# Designing a minibinder against a bacterial (p)ppGpp synthase/HD superfamily hydrolase

How does a small protein grip a surface where opposite charges are interspersed with nonpolar groups? This site on a bacterial (p)ppGpp synthase/HD superfamily hydrolase is largely helical, with lysines and glutamates alongside a methionine, alanines and aromatic rings. A binder has to accommodate the charged groups while covering the hydrocarbon between them.

Target sequence: MIVETAKAIARKYHQGQADKARVDYFSGHLTAVASQFHDNELAKAIAYLHDIIEDCDIAPKQLESELMAGGITEQKASTISRVVQLLTKPDVDYFAYLETVKADPLAKVVKLADLTHNMDRSRLNSVSEKDEMRLAKYAKAYAFLTDRHNNPQPTP

Starting binder sequence: SPPPRMTPEQLRELIRAVRESARANRMDSRALVKQFKELVFAYPHLTEEQFDELERVFLELIEEARQ

Predicted starting complex, target first:
Amino acid sequence: MIVETAKAIARKYHQGQADKARVDYFSGHLTAVASQFHDNELAKAIAYLHDIIEDCDIAPKQLESELMAGGITEQKASTISRVVQLLTKPDVDYFAYLETVKADPLAKVVKLADLTHNMDRSRLNSVSEKDEMRLAKYAKAYAFLTDRHNNPQPTP
Amino acid sequence: SPPPRMTPEQLRELIRAVRESARANRMDSRALVKQFKELVFAYPHLTEEQFDELERVFLELIEEARQ
């Protein structure tokens, strides 16, 4: 129920969108990320929806309303919308964004699944220098999110 | 206090050093990509803007090396 509602919303809003390899965004990237979750229905739903605010010009409150219209409880719809919002890159400091994601267990596991798919070199026919440099950014983010002691730097 | 971030001046000095080294060593595209990866992991607190600027500089150097 939760996953099927999230999947339907993602399919609707990402209709016609393709990734940089010209693969359908919903059936490609979003499905690949969501398929990494089996028993965690909230994480799976969030995985389908993780780019919807960034890519589709939908506000977090609108997403919450769409989820409830699909039969999801207010509490779960609020949780999904909040975590999707955390996963939406702000215009500000990328490092601060990753710190926020690292601190939320649902955001963290979904972001790690997202990065895993983004780092999958088999998706590309050839890997350009720009692709190699982008892969390095993903690898650094992954290392930061999985590091318990050395990343982030100590704060007061 | 919060962890220090690279200042705009430190980034400019890094970029200057990168350009000088790449040209002095006549680095090809493969070597430039390798150096970019090493720098990304050596500097723990690169902002997205700093990352984008380093990426831009390295793409320029790669293009120069191809000419």

All structures and binding changes described here are a computational model's predictions, not experimental observations.

The binder has 67 residues and meets the target mainly through its second and third helices and the loop joining them. Every residue discussed with a higher number belongs to the target. Each variant is built from and compared with the working design, the best one so far, which is initially the starting binder.

## The two helices and their connecting loop

What does Lys37→Arg + Glu48→Val do, with one mutation in each contacting helix? The variant comes out behind in the prediction and is set aside. Lys37 forms a salt bridge with the target's Glu132, whereas arginine rests against Ala136. Glu48 pairs with the target's Lys89 and Lys137, whereas valine offers only a contact with Tyr94. Removing an acid from between two lysines is a plausible cost, though the two mutations cannot be judged separately.

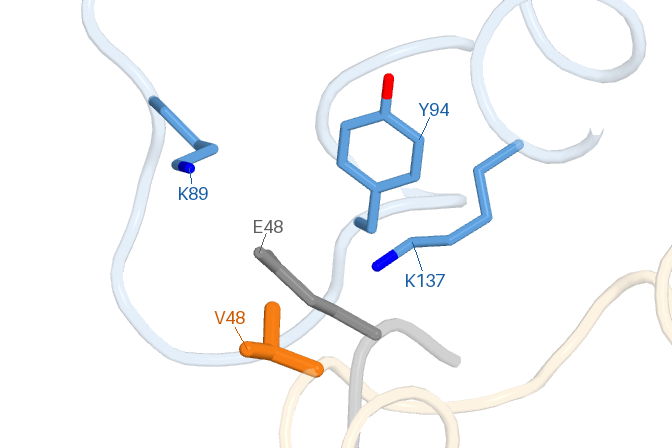
Glu48→Val with target Lys89, Tyr94 and Lys137, showing the old side chain in gray, the new one in orange and target residues in blue. These views use one predicted model apiece and draw its polar contacts as dashes; the discussion ignores those that don't recur across predictions.

How does Phe36→Tyr + Ile62→Asp fare, again changing both helices? Predicted binding is weaker, so the starting binder stays. Tyrosine keeps the ring's contact with the target's Met133 and adds Ala136. Aspartate, however, brings a negative charge close to the target's Glu129, where isoleucine provides a neutral surface. Repulsion could explain the loss, as could the difficulty of fitting a hydroxyl into a nonpolar patch.

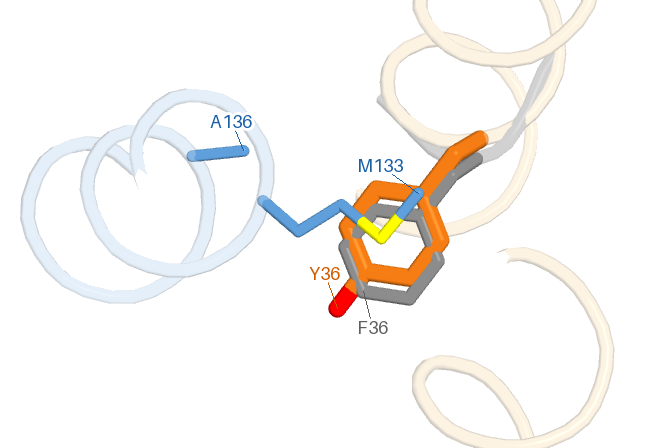
Phe36→Tyr beside target Met133 and Ala136.

What follows from Phe41→Ile alone, near the end of helix 2? It is predicted to bind more weakly and is not kept. Phenylalanine lies against the target's Ala139 and Lys140, while isoleucine only grazes Lys140. Both are hydrophobic, so shape probably matters: isoleucine branches right next to the backbone, which may keep it from settling along the lysine's hydrocarbon chain.

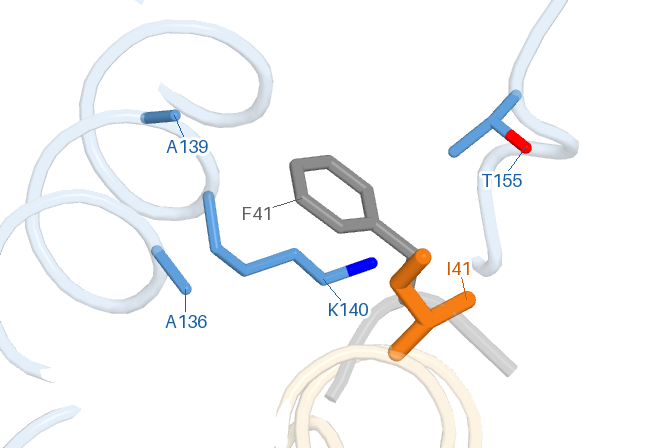
Phe41→Ile with target Ala136, Ala139, Lys140 and Thr155.

What is the effect of Leu46→Met in the loop + Glu55→Ala in helix 3? The pair is predicted to stabilize the complex, and both mutations enter the working design. Leu46 has no persistent target contact, and methionine just reaches the target's Phe95 and Lys140. Alanine touches the target's Met133 more lightly than glutamate does, but it removes a charge from that nonpolar neighbor and suits a helix well.

Elsewhere, the binder's Pro44 gains a backbone hydrogen bond to Lys140, Glu48 settles against Lys137 and Leu59 against Glu129, while Val40 loses its packing with Lys140. The benefit may come from either mutation or from these adjustments together.

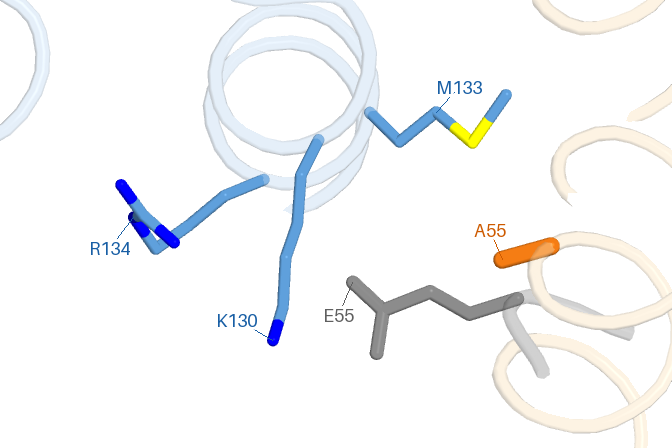
Glu55→Ala with target Lys130, Met133 and Arg134.

## Around the target's Met133

What happens with Phe36→Ile, in helix 2? The prediction puts it far behind, and it is dropped. Phe36 rests on the target's Met133, but the variant has no reliable bound arrangement from which to read new contacts. A flat aromatic face is a good partner for methionine's polarizable sulfur, and a shorter, branched side chain probably cannot replace it.

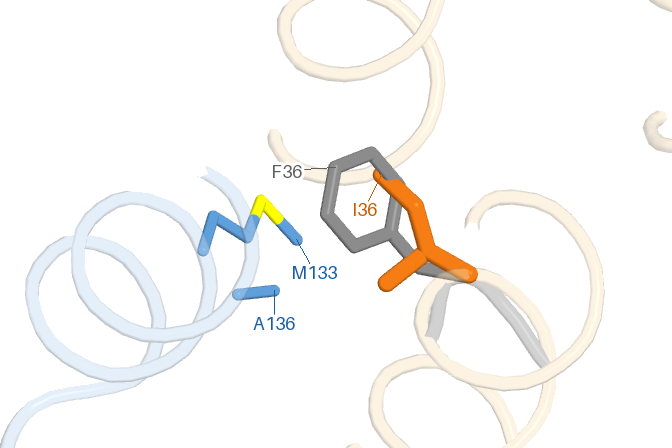
Phe36→Ile near target Met133 and Ala136, with the variant laid onto the earlier design's pose.

How does helix 3 respond to Ala55→Ile + Arg66→His? Predicted binding is much weaker, leaving the working design unchanged. Isoleucine makes fuller contact with the target's Met133 than alanine does. Histidine, shorter than arginine and mostly uncharged, loses the salt bridge to the target's Glu129, and the binder's Leu59 also parts from that glutamate. The added packing may be too little compensation, or the bulk at 55 may itself be unwelcome.

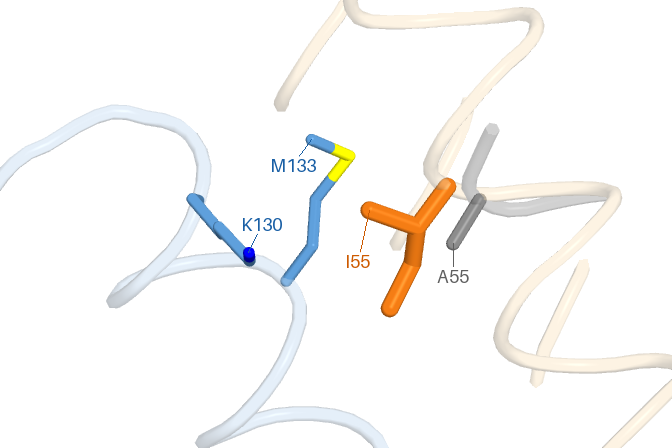
Ala55→Ile beside target Lys130 and Met133.

What about Phe36→Asn + Leu59→Glu, one in each helix? This variant is predicted to be strongly deleterious and is discarded. In the working design both residues cover the target's Met133, and Leu59 also meets Glu129 and Lys130. The variant cannot be placed with confidence. Two polar replacements presumably strip the methionine of its nonpolar cover, and the new glutamate could repel Glu129 as readily as attract Lys130.

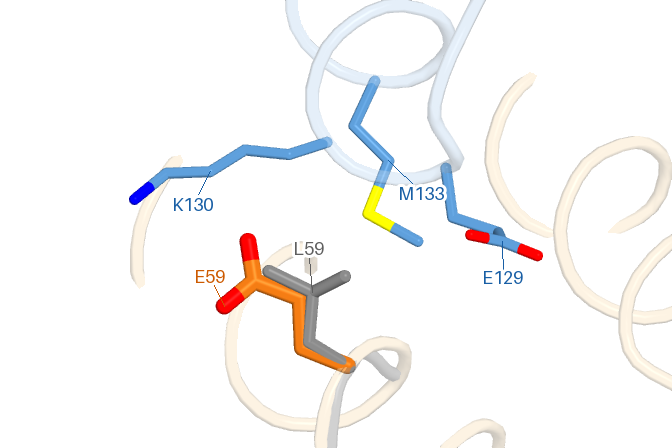
Leu59→Glu with target Glu129, Lys130 and Met133.

## The binder's amino terminus

What does Pro3→Gly change, at the start of the chain? It is predicted to be neutral, and proline stays. Neither residue makes a lasting contact with the target, so the flexibility that glycine adds probably has little bearing on the interface.

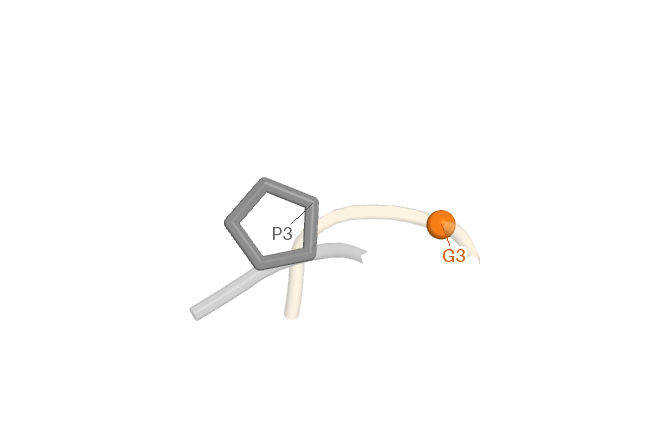
Pro3→Gly, with the old binder laid onto the new pose and no target residue close enough to draw.

## Along the target's helix from Glu129 to Lys140

Where does Phe41→Lys + Phe51→Leu land, with one ring replaced in each helix? It falls far behind in the prediction and is not adopted. Phe41 contacts the target's Ala139 and Lys140, and Phe51 lies on Lys137 and Lys140. No dependable pose emerges for the variant. Lysine would put a positive charge near Lys140 and leucine would cover less surface than a ring, so either could be responsible.

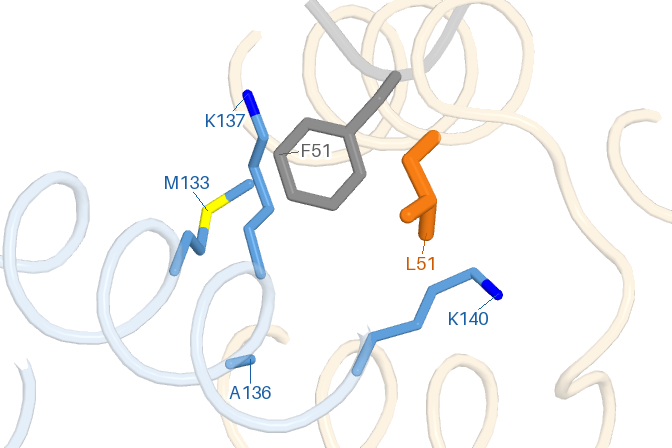
Phe51→Leu with target Met133, Ala136, Lys137 and Lys140.

What comes of Phe41→Tyr + His45→Gly, in helix 2 and the loop? The pair is predicted to destabilize the complex greatly and is rejected. Tyrosine leaves the target's Ala139 and Lys140 for Thr155, and glycine loses histidine's faint touch on Lys140. The binder's Val40 and Pro44 both lose their backbone hydrogen bonds to Lys140, and Phe51 loses contact with it too.

Val40 regains some packing there, and the binder's Pro2 reaches the target's Phe95 and Glu99, but these apparently do not make up the difference. The added hydroxyl or a more flexible loop could be what unsettles the grip.

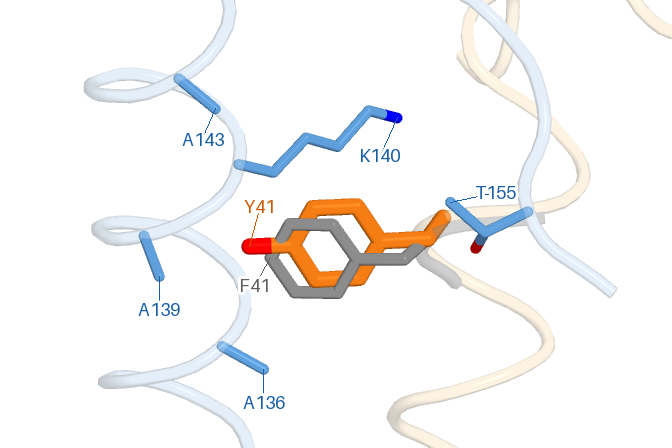
Phe41→Tyr with target Ala136, Ala139, Lys140, Ala143 and Thr155.

How does Lys37→Tyr perform on its own in helix 2? It is predicted to bind more tightly and becomes the working design. The salt bridge to the target's Glu132 disappears, but tyrosine lies on Ala136 and hydrogen-bonds to that residue's backbone. The binder's Phe36 also gains contact with Ala136, and Ala55 sits more firmly on Met133.

Alanine's small side chain leaves room for a ring to approach the helix. That close fit, with a hydrogen bond, seems worth more than a salt bridge that competes with water.

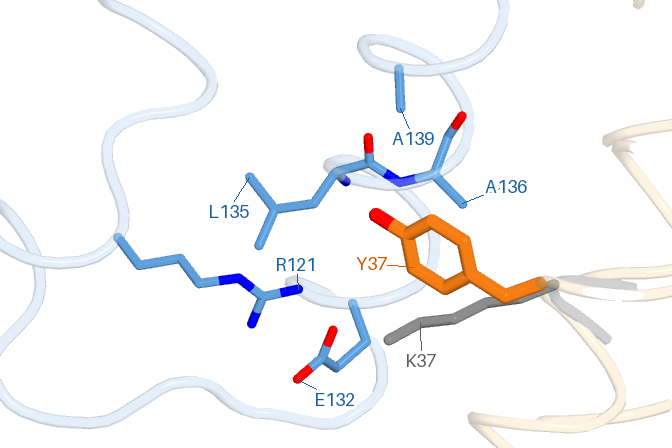
Lys37→Tyr with target Arg121, Glu132, Leu135, Ala136 and Ala139.

What does Phe41→Trp do, one turn farther along? Predicted binding drops sharply, and the mutation is not retained. Tryptophan preserves the contacts with the target's Ala139 and Lys140 and adds Asn151, so the contacts alone do not explain the result. The larger ring may be awkward to accommodate.

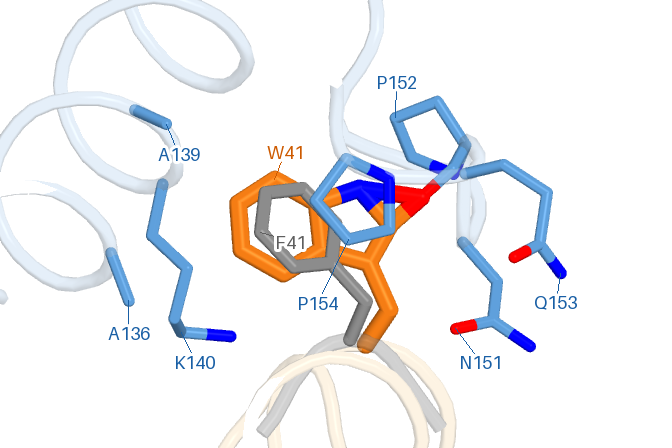
Phe41→Trp with target Ala136, Ala139, Lys140 and the segment from Asn151 to Pro154.

And Phe41→His + Arg66→Ala, toward the ends of the two helices? The variant is predicted to bind far more weakly, so the working design stands. The more polar histidine ring loses the target's Ala139 and only brushes Lys140, while alanine cannot maintain arginine's salt bridge to Glu129. Both replacements for Arg66 have now lost that bridge in much weaker variants. This suggests that it matters, although neither is tested alone.

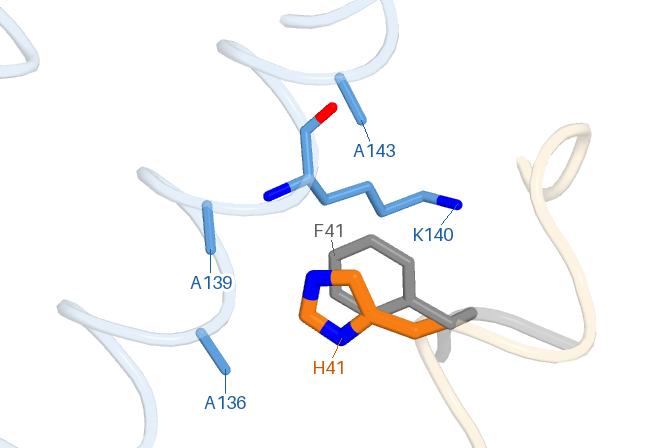
Phe41→His with target Ala136, Ala139, Lys140 and Ala143.

## Near the target's Tyr94, Phe95 and Lys137

What is the result of Glu48→Asp + Phe58→Trp, both in helix 3? The prediction is strongly deleterious, and neither is carried forward. Aspartate retains the salt bridges to the target's Lys89 and Lys137 and the contact with Tyr94. It loses glutamate's hydrogen bonds involving the backbone at Asp93 and Tyr94, along with its packing on Phe95 and Lys137.

Position 48 therefore seems to need reach as well as charge. Tryptophan skims the target's Met133 just as Phe58 does, but a cost from its bulk cannot be excluded.

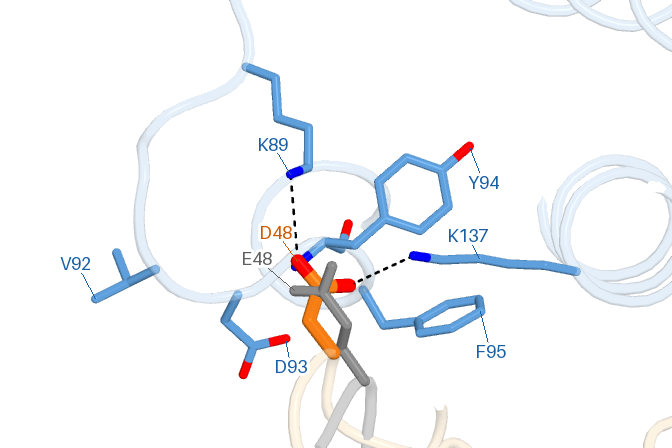
Glu48→Asp with target Lys89, Val92, Asp93, Tyr94, Phe95 and Lys137.

## Facing the target's Ala136 and Lys140

How is Val40→Pro received, late in helix 2? It comes out far behind in the prediction and is left out. Val40 makes a backbone hydrogen bond with the target's Lys140, and with proline the binding mode becomes uncertain. Proline lacks the amide hydrogen needed within a helix, so it probably distorts the turn that presents the backbone to this lysine.

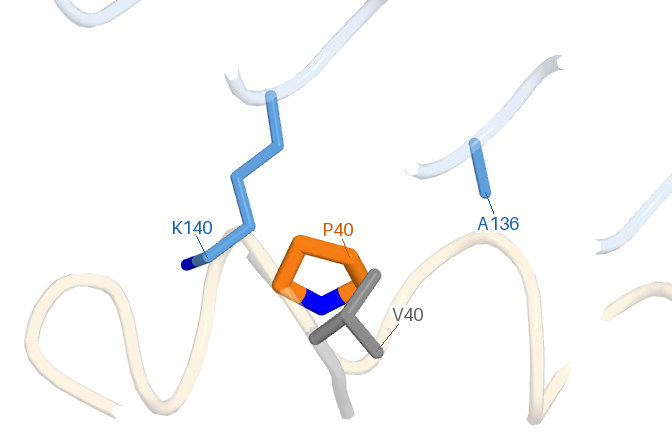
Val40→Pro near target Ala136 and Lys140, with the variant laid onto the earlier design's pose.

What does His45→Lys in the loop + Phe51→Ile in helix 3 produce? Binding is predicted to be much weaker, and the working design is kept. Phe51 spans the target's Phe95, Ala136, Lys137 and Lys140, whereas isoleucine reaches only Lys140. The new lysine loses histidine's marginal contact with Lys140.

The binder shifts, and although Tyr37 picks up the target's Leu135, Pro44 loses its hydrogen bond to Lys140 and Glu48 its packing on Lys137. Losing the broad ring is the likelier cause, though the added charge may contribute.

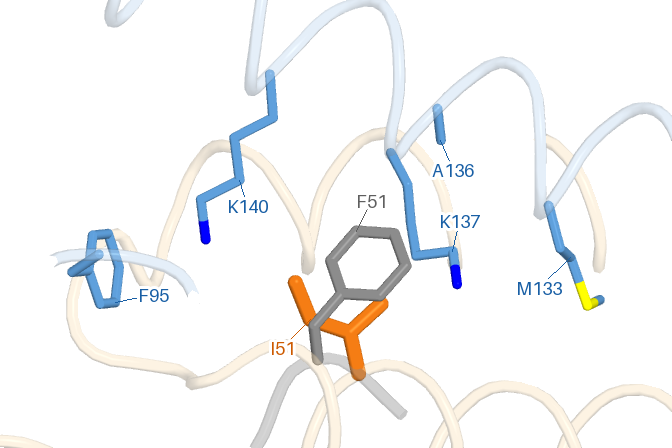
Phe51→Ile with target Phe95, Met133, Ala136, Lys137 and Lys140.

How does Phe36→Tyr + Ile62→Tyr compare, with a tyrosine added to each helix? The pair is predicted to destabilize the complex severely and is passed over. Phe36 covers the target's Met133 and Ala136, and Ile62 rests on Glu129, but the variant gives no trustworthy structure. The earlier variant with Tyr36 does yield a pose, so bulk at 62 or the intervening mutations may matter here. Neither variant isolates the hydroxyl at 36.

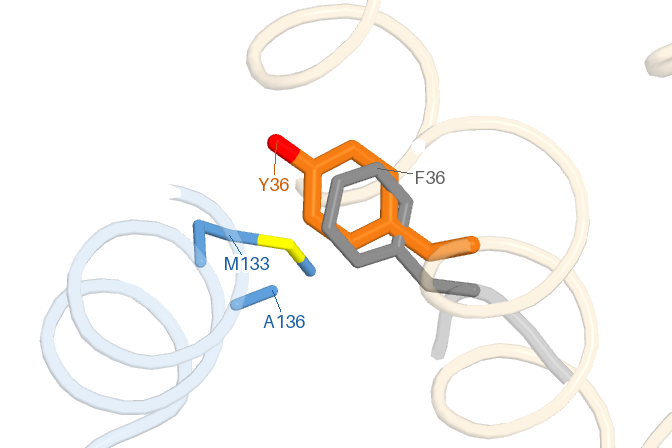
Phe36→Tyr next to target Met133 and Ala136.

What happens with Phe41→Leu in helix 2 + Pro44→Lys in the loop? The variant comes out ahead in the prediction and becomes the working design. Leucine gives up the target's Ala139 but stays against Lys140. Lysine loses proline's backbone hydrogen bond to Lys140 and only lightly touches Lys140 and Asp147, while the binder's Tyr37 gains contact with Leu135.

Leucine branches farther from the backbone than isoleucine, which may let it follow Lys140 while leaving Tyr37 room. Lys44 might also be drawn toward Asp147, though no salt bridge appears. The contacts do not clearly explain the gain, and neither mutation can be credited alone.

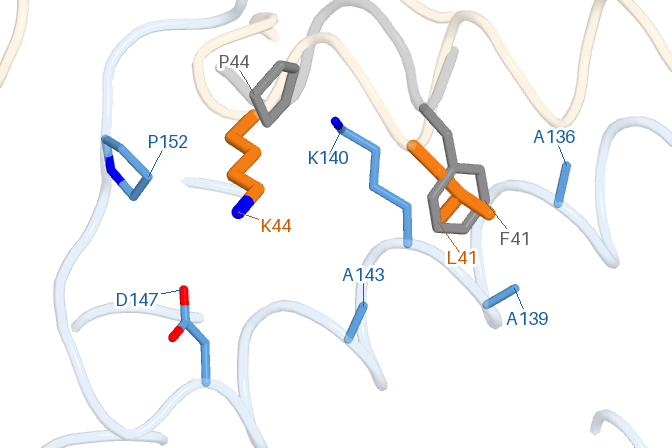
Phe41→Leu + Pro44→Lys with target Ala136, Ala139, Lys140, Ala143, Asp147 and Pro152.

## The complete interface

This last variant is the best overall, carrying Lys37→Tyr + Phe41→Leu + Pro44→Lys + Leu46→Met + Glu55→Ala. It is predicted to bind far more tightly than the starting binder, and its interface is modelled with confidence.

Final binder sequence: SPPPRMTPEQLRELIRAVRESARANRMDSRALVKQFYELVLAYKHMTEEQFDELARVFLELIEEARQ

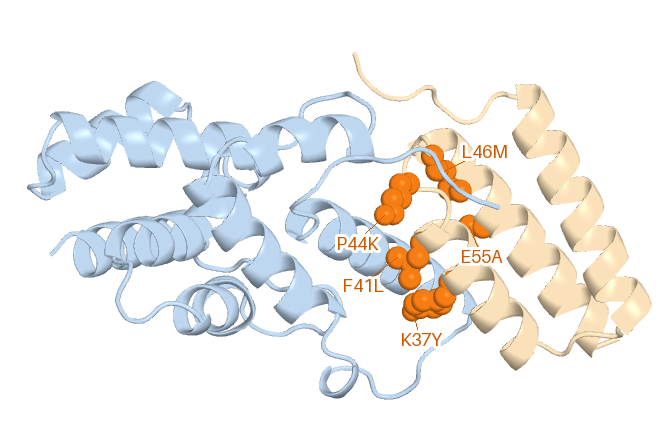
The final complex, with the target in pale blue, the binder in pale orange and side chains that differ from the start as orange spheres.

The predictions favor a nonpolar cover over the target's Met133 and Ala136, supplied by the binder's Phe36 and Leu59, with a small, uncharged Ala55 alongside. They favor a broad ring at 51, spanning the target's Phe95, Ala136, Lys137 and Lys140. Tyrosine at 37 is the one gain traced to a single mutation. In the final model it lies across the target's Glu132, Leu135 and Ala136, with its hydrogen bonds now going to Glu132.

Around this center, the favored design has a full-length glutamate at 48, reaching the target's Asp93–Tyr94 backbone and joining the binder's Asp52 in pairing with Lys137. The target's Glu129 meets a positive Arg66 and a neutral Ile62. Its Lys140 takes backbone hydrogen bonds from the binder's Val40 and Tyr43 and lies against position 41, where the favored choices are phenylalanine or, together with Lys44, leucine.

The predictions argue against isoleucine at 36 or 41, tryptophan at 41 and proline at 40. With less certainty, because the evidence comes from paired mutations, they also disfavor polar residues at 36, 41 or 59, an acid or tyrosine at 62, shorter side chains at 48 or 66, and loss of the ring at 51.